# Shaping a nanobody against a bacterial ACT domain protein

An aspartate sits on a loop of the target, a bacterial ACT domain-containing protein, and the starting nanobody cradled it in backbone hydrogen bonds. All structures and outcomes described here come from computer predictions, and none was confirmed by experiment.

Target sequence: MKTTPYMAMMGTSSQRLRFLPGRFQIDHHPTGHVPPVDVDWLVMVRAPDGLTVVRHAEAAPAQAWLALYSGDTAHELEATGMLSALLVPLKDAGISVFVGSTFEADVVLVPEARRDDAVQALRRAGHHVA

Starting nanobody: QVQLVESGGGLVQPGGSLRLSCAASGFALKEYFLYWVRQAPGKGPEWLSHMGVFGLSIKYTDSVKGRFTISRDNAKNTLYLQMNSLKPDDTAVYYCVARDPYYDDLKYWGQGTQVTVSS

Here is the predicted structure of the unmutated complex.
Amino acid sequence: MKTTPYMAMMGTSSQRLRFLPGRFQIDHHPTGHVPPVDVDWLVMVRAPDGLTVVRHAEAAPAQAWLALYSGDTAHELEATGMLSALLVPLKDAGISVFVGSTFEADVVLVPEARRDDAVQALRRAGHHVA
Amino acid sequence: QVQLVESGGGLVQPGGSLRLSCAASGFALKEYFLYWVRQAPGKGPEWLSHMGVFGLSIKYTDSVKGRFTISRDNAKNTLYLQMNSLKPDDTAVYYCVARDPYYDDLKYWGQGTQVTVSS
Repeated sequence: MKTTPYMAMMGTSSQRLRFLPGRFQIDHHPTGHVPPVDVDWLVMVRAPDGLTVVRHAEAAPAQAWLALYSGDTAHELEATGMLSALLVPLKDAGISVFVGSTFEADVVLVPEARRDDAVQALRRAGHHVA
Repeated sequence: QVQLVESGGGLVQPGGSLRLSCAASGFALKEYFLYWVRQAPGKGPEWLSHMGVFGLSIKYTDSVKGRFTISRDNAKNTLYLQMNSLKPDDTAVYYCVARDPYYDDLKYWGQGTQVTVSS
């Protein structure tokens, strides 16, 4: 969504979201695991609990995830409330999420089985989901 | 309106090389799972190579590994198969295939290009 000067001054929480192509799986590896170089990864997070990798699912995974991307309403890194405006309606709908922020946007993963509920929750909160 | 068009096939001697092209229209290749498939006369299809949506996952069947290279040019919306060290057993019609990442059963096929390896 393009923000006009008035909307930017008002701090609007309405965002344009679209699903990134494909289905994803979330893998967890032990601390010290070398990041895979030949998988179609979307998010990698190294943390004290190990390496988490979000990547395209190439076969029917036990649980598939879909990735919502907010980059069509790019925001400054310092902007406040942009991610919470996505997460609050999903939380209120009881939908599990996995999040990876980018430089100007967020990627919010929801279970494929909850896709329609997630879209409904986000639209009721005033967001545009393509 | 969705179309895949292969080109670059032809007659080549054993040990030679060919580069196949697959130009896509009506959709962006970078959003699809991509494959090269060949079918020799009287045989079933052989799925040779695969490229993941982001282009980071690349796989080959054993019969072509080390000889064939899949690549993609997003600006030209074109998939390629570089075929080196060709053998008579590589003689086949070669197809590019794009699989929709959301609808696993939805595949778009090209019309194919003939590759003949003979001395």

Residues are numbered sequentially along each chain, not by an antibody scheme. The aspartate is target Asp40, and the cradle ran from Val53 to Ser57 in CDR2, the binder's second recognition loop. CDR1 touched target Pro21 and His56, while CDR3 lay along the target loop from Leu20 to Arg23.

Each trial made one substitution in the reference, meaning the best design up to that point.

## Between CDR2 and the target's Pro21 loop

Trial 1 made Val53→Ile in CDR2, where the valine rested against target His56 and bonded to Asp40 through its backbone. With this substitution, predicted binding improved, and the variant became the reference. Isoleucine kept both contacts. Elsewhere, binder Arg99 gained a hydrogen bond to the target's Glu58 backbone and Tyr102 met target Arg23, while Pro101 left target Pro21. The extra carbon may have adjusted how the binder sat.

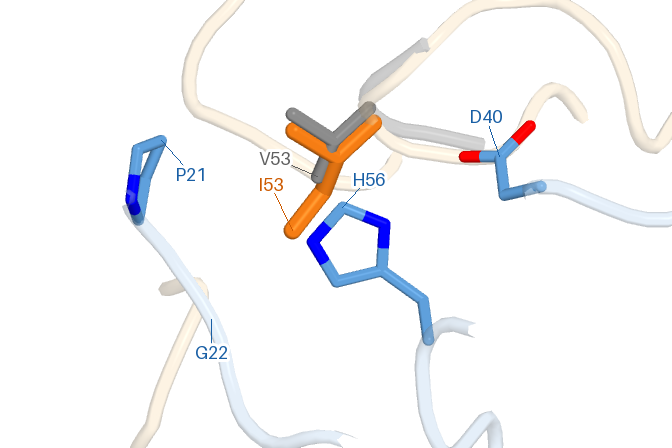
Val53→Ile, with the old side chain in gray, the new one in orange, and target Pro21, Gly22, Asp40 and His56 in blue. The close-ups each come from a single predicted structure, whose polar contacts are dashed; the description keeps to bonds found in a majority of the models.

Trial 2 tested Tyr102→Trp in CDR3. The tyrosine lay across target Pro21, Gly22 and Arg23 and hydrogen-bonded to the backbone of Leu20 and Gly22. The prediction was that tryptophan greatly weakened binding. No reliable bound arrangement emerged, perhaps because the larger ring, lacking a hydroxyl, could not reproduce that fit.

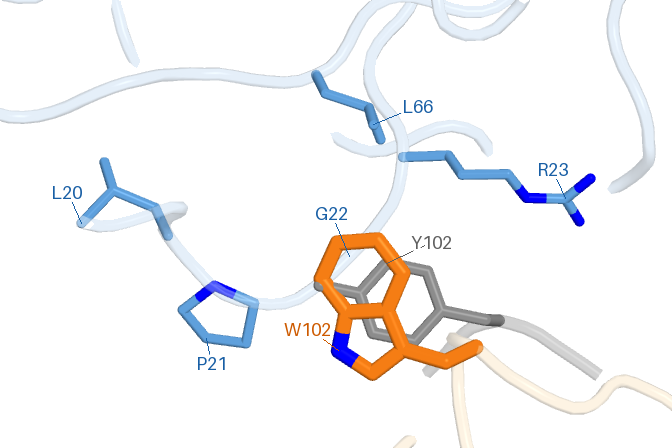
Tyr102→Trp, overlaid on the earlier design's pose, with target Leu20 to Arg23 and Leu66.

## The CDR2 flanks and target Glu58

Trial 3, Gly52→Asn, added a side chain where the binder only grazed target Asp40 and Glu58. Edited this way, the nanobody was expected to bind far less strongly. It could not be placed with confidence. Asparagine may have crowded the base of the cradle or disfavored a backbone shape open to glycine.

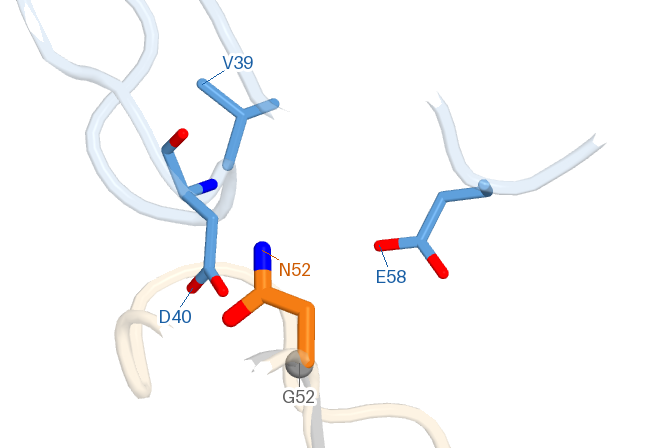
Gly52→Asn, overlaid on the earlier design's pose, with target Val39, Asp40 and Glu58.

Trial 4 was Lys59→Tyr. This lysine had formed a salt bridge with target Glu58 at the start, but only brushed it in the reference. As a result of the substitution, predicted affinity fell. Tyrosine found no stable partner, and binder Arg99 lost its bond to the Glu58 backbone. A positive charge near that glutamate probably helped even without close contact.

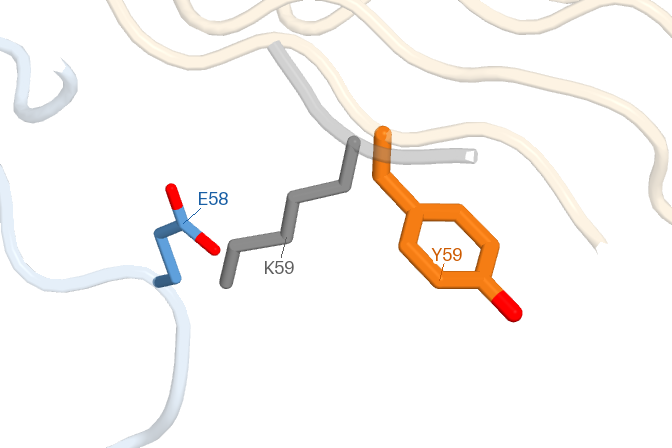
Lys59→Tyr, shown with target Glu58.

Trial 5 tried Ser57→Leu at the cradle's end, where serine touched target Val39 and made a backbone bond to Asp40. Against the reference, computed binding was roughly a tie, so serine stayed. Leucine preserved those contacts and also leaned on target Asp40 and Glu58. A greasy side chain presumably earned little against acidic neighbors.

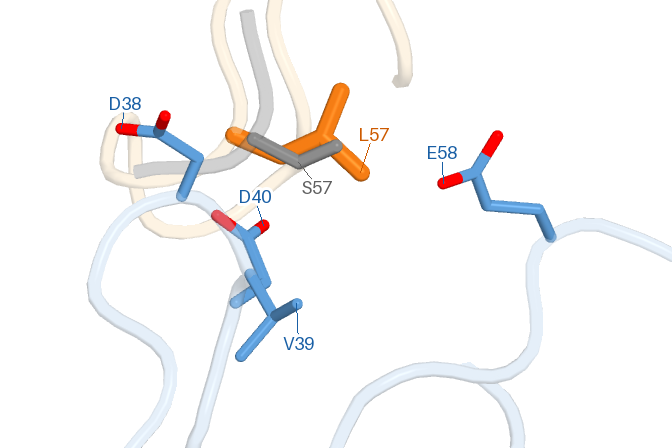
Ser57→Leu beside target Asp38, Val39, Asp40 and Glu58.

## CDR3 away from the contact surface

Trial 6 made Tyr103→Asp, replacing a binder residue with no consistent hold on the target. Carrying aspartate, the binder improved in predicted binding and became the new reference. Asp103 made no steady contact either, so the contacts do not explain the gain.

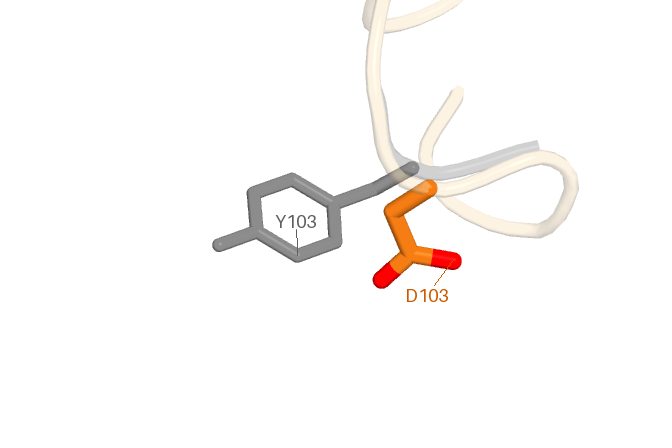
Tyr103→Asp, with no target residue near enough to be drawn.

## The cradle around target Asp40

Trial 7, Ser57→Arg, returned to the serine that touched target Val39 and bonded to Asp40. With arginine, modelled binding weakened sharply, and no trustworthy complex formed. The nearby acidic residues might have seemed inviting for a positive charge. Since leucine was tolerated, arginine's greater reach or its charge may have disturbed the cradle.

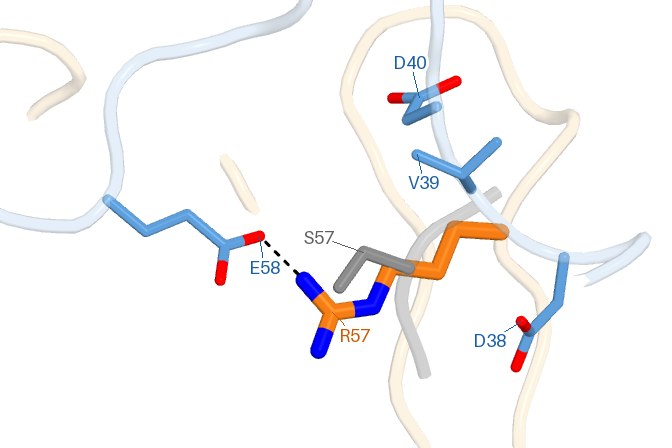
Ser57→Arg beside target Asp38, Val39, Asp40 and Glu58.

Trial 8 tested Ile53→Ser. In the reference, the isoleucine contacted target Pro21 and His56 while its backbone bonded to Asp40. The forecast was much weaker binding, and the binder's placement became uncertain. Isoleucine had beaten valine and serine fell far behind, which suggests that this position rewards nonpolar bulk.

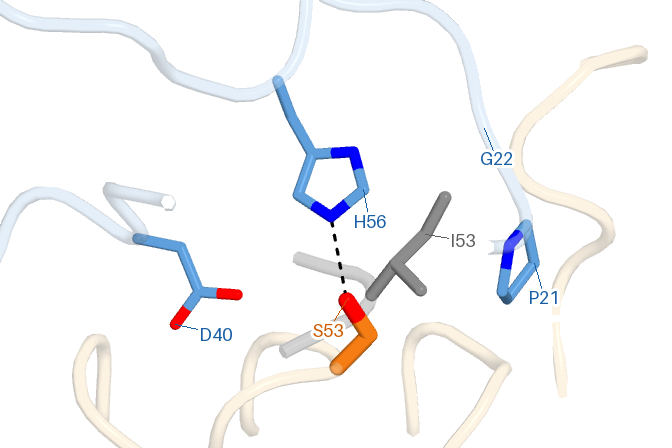
Ile53→Ser among target Pro21, Gly22, Asp40 and His56.

Trial 9 made Leu56→Phe, where leucine nestled against target Asp40 and Trp41 and contributed a backbone bond to Asp40. So edited, the binder was predicted to hold less strongly. The bond survived, but the packing disappeared, as did a contact between binder His50 and target Glu58. A flat ring apparently fitted less well than a branched chain.

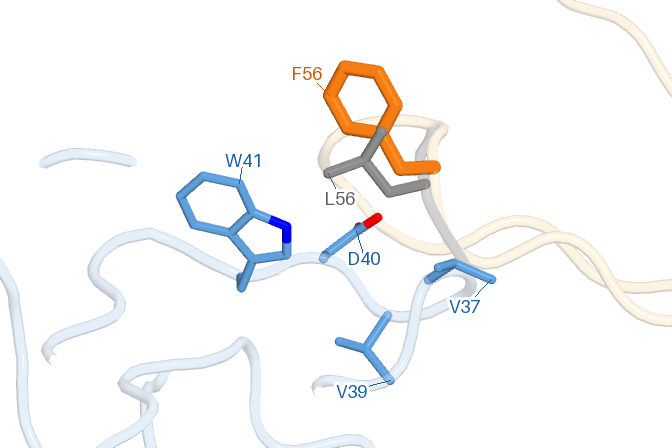
Leu56→Phe near target Val37, Val39, Asp40 and Trp41.

## The CDR1 edge

Trial 10, Glu31→Asp, shortened a binder side chain that lay against target Pro21. Computed affinity was essentially neither gained nor lost, and the reference kept glutamate. Aspartate still reached Pro21. Binder Tyr102 picked up a bond to the target's Leu20 backbone, while Phe33 and His50 slipped off target Glu58, changes that may have offset each other.

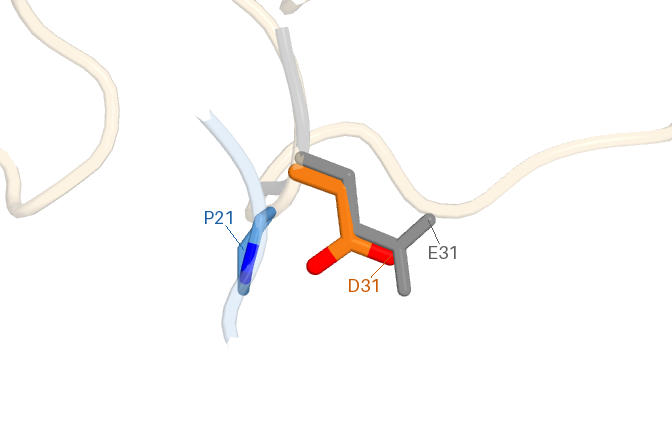
Glu31→Asp next to target Pro21.

Trial 11 tried Phe33→His, at a binder ring that by now rested on target Glu58. In predicted binding, the advantage went to the reference by a wide margin. The variant had no dependable docked position. Histidine, smaller and more polar, may have supported the interface or the neighboring binder loops poorly.

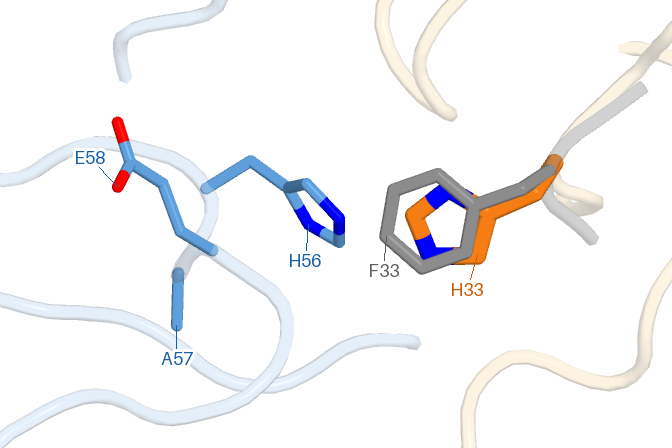
Phe33→His with target His56, Ala57 and Glu58.

## The pocket beside target Phe24

Trial 12 made Phe54→Leu in CDR2. The phenylalanine sat among target Phe24, Asp40, Trp41, Leu42 and His56, with its backbone bonded to Asp40. Carrying leucine, the binder was impaired in modelled binding. It retained Asp40 and His56 but no longer reached the hydrophobic Phe24, Trp41 and Leu42, which suggests an underfilled pocket. Binder Tyr102 also lost touch with target Leu66, and Asp104 lost its salt bridge to target Arg23.

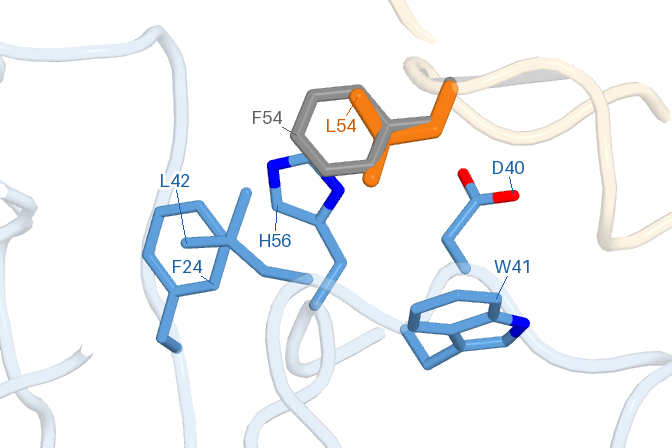
Phe54→Leu among target Phe24, Asp40, Trp41, Leu42 and His56.

Trial 13, Phe54→Val, replaced the same ring in the same pocket. With valine, predicted binding dropped steeply, leaving no credible complex to inspect. The decline from phenylalanine through leucine to valine fits a pocket that needs a large hydrophobic occupant.

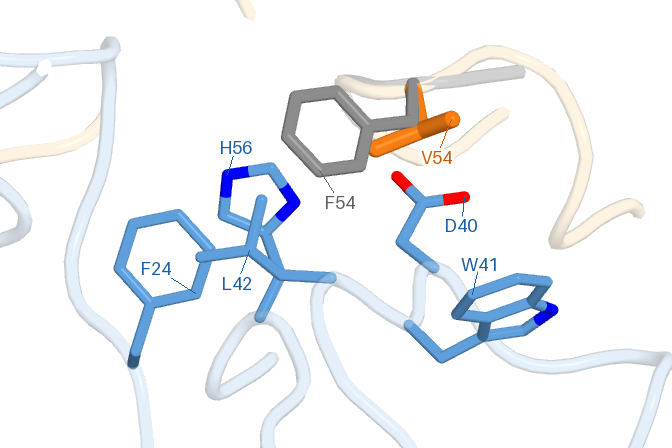
Phe54→Val, overlaid on the earlier design's pose, with target Phe24, Asp40, Trp41, Leu42 and His56.

## CDR3 around target Arg23

Trial 14 tested Pro101→Leu, where the proline only skimmed target Gly22 and Arg23. The calculation pointed to far weaker binding and gave no clear placement. Such light contacts hardly explain the loss, but proline's rigid ring may have held CDR3 in shape.

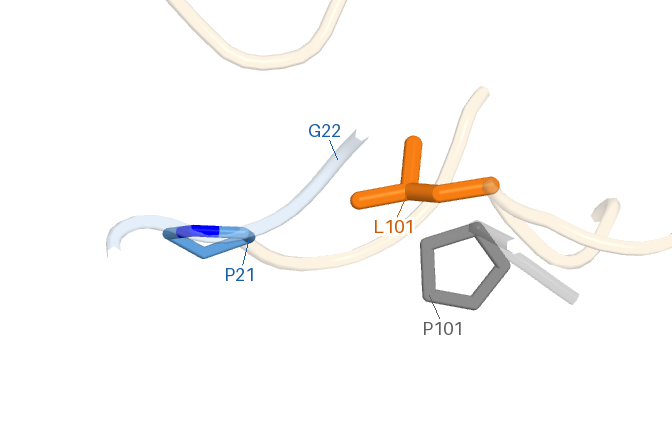
Pro101→Leu near target Pro21 and Gly22.

Trial 15 made Asp104→Tyr. The aspartate formed a salt bridge with target Arg23 and a hydrogen bond to the backbone of target Ala60. After this substitution, the binder was expected to bind more strongly, and it became the reference. Tyrosine lay against target Arg23 and the loop from Ala57 to Ala60, bonding to the Ala57 backbone. Binder Arg99 also gained a salt bridge with target Glu58. Together these contacts probably outweighed the ones given up.

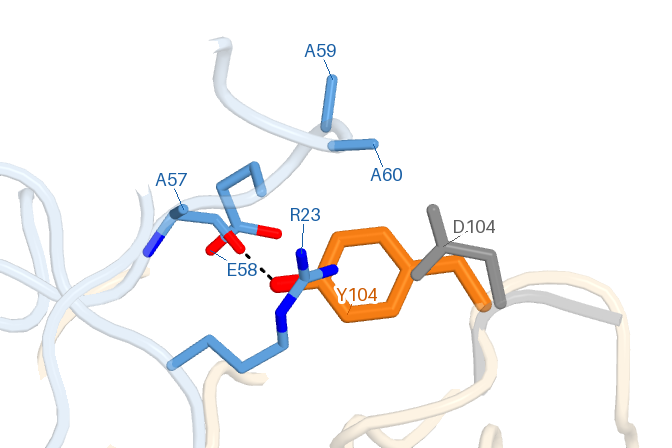
Asp104→Tyr with target Arg23, Ala57, Glu58, Ala59 and Ala60.

## The whole interface

The best design overall combined Val53→Ile, Tyr103→Asp and Asp104→Tyr. Its predicted binding was far better than the starting nanobody's, although confidence in the modelled interface was only moderate.

Final nanobody: QVQLVESGGGLVQPGGSLRLSCAASGFALKEYFLYWVRQAPGKGPEWLSHMGIFGLSIKYTDSVKGRFTISRDNAKNTLYLQMNSLKPDDTAVYYCVARDPYDYDLKYWGQGTQVTVSS

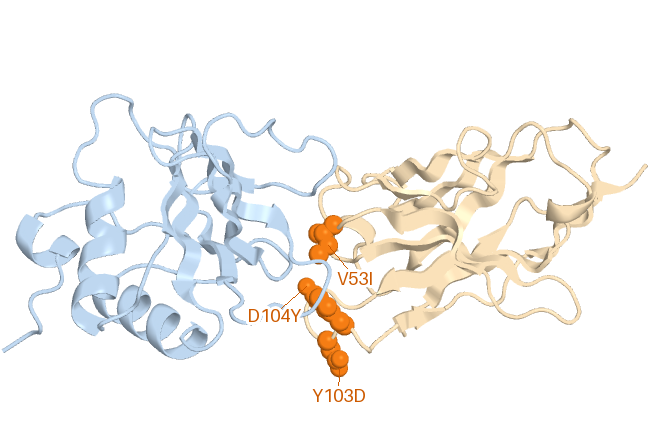
The final complex, with the target in pale blue, the binder in pale orange and the substituted side chains as orange spheres.

The predictions favor a binder whose CDR2 backbone cradles target Asp40, supported by nonpolar side chains of the appropriate shape: isoleucine at 53, phenylalanine in the pocket at 54, and leucine against target Trp41 at 56. In CDR3, they favor tyrosine at 102 along the target's Gly22 and Arg23, tyrosine at 104 against its Ala57 to Ala60 loop and, for unclear reasons, aspartate at 103. Around target Glu58, the best design kept Phe33, His50, Lys59 and Arg99.

Binder positions 31 and 57 allowed some change, though arginine at 57 fared badly. The predictions argue against shrinking 53 or 54, putting bulkier rings at 56 or 102, or swapping Phe33 for histidine. They also favor keeping Gly52 and Pro101, which touched the target only lightly yet were costly to replace.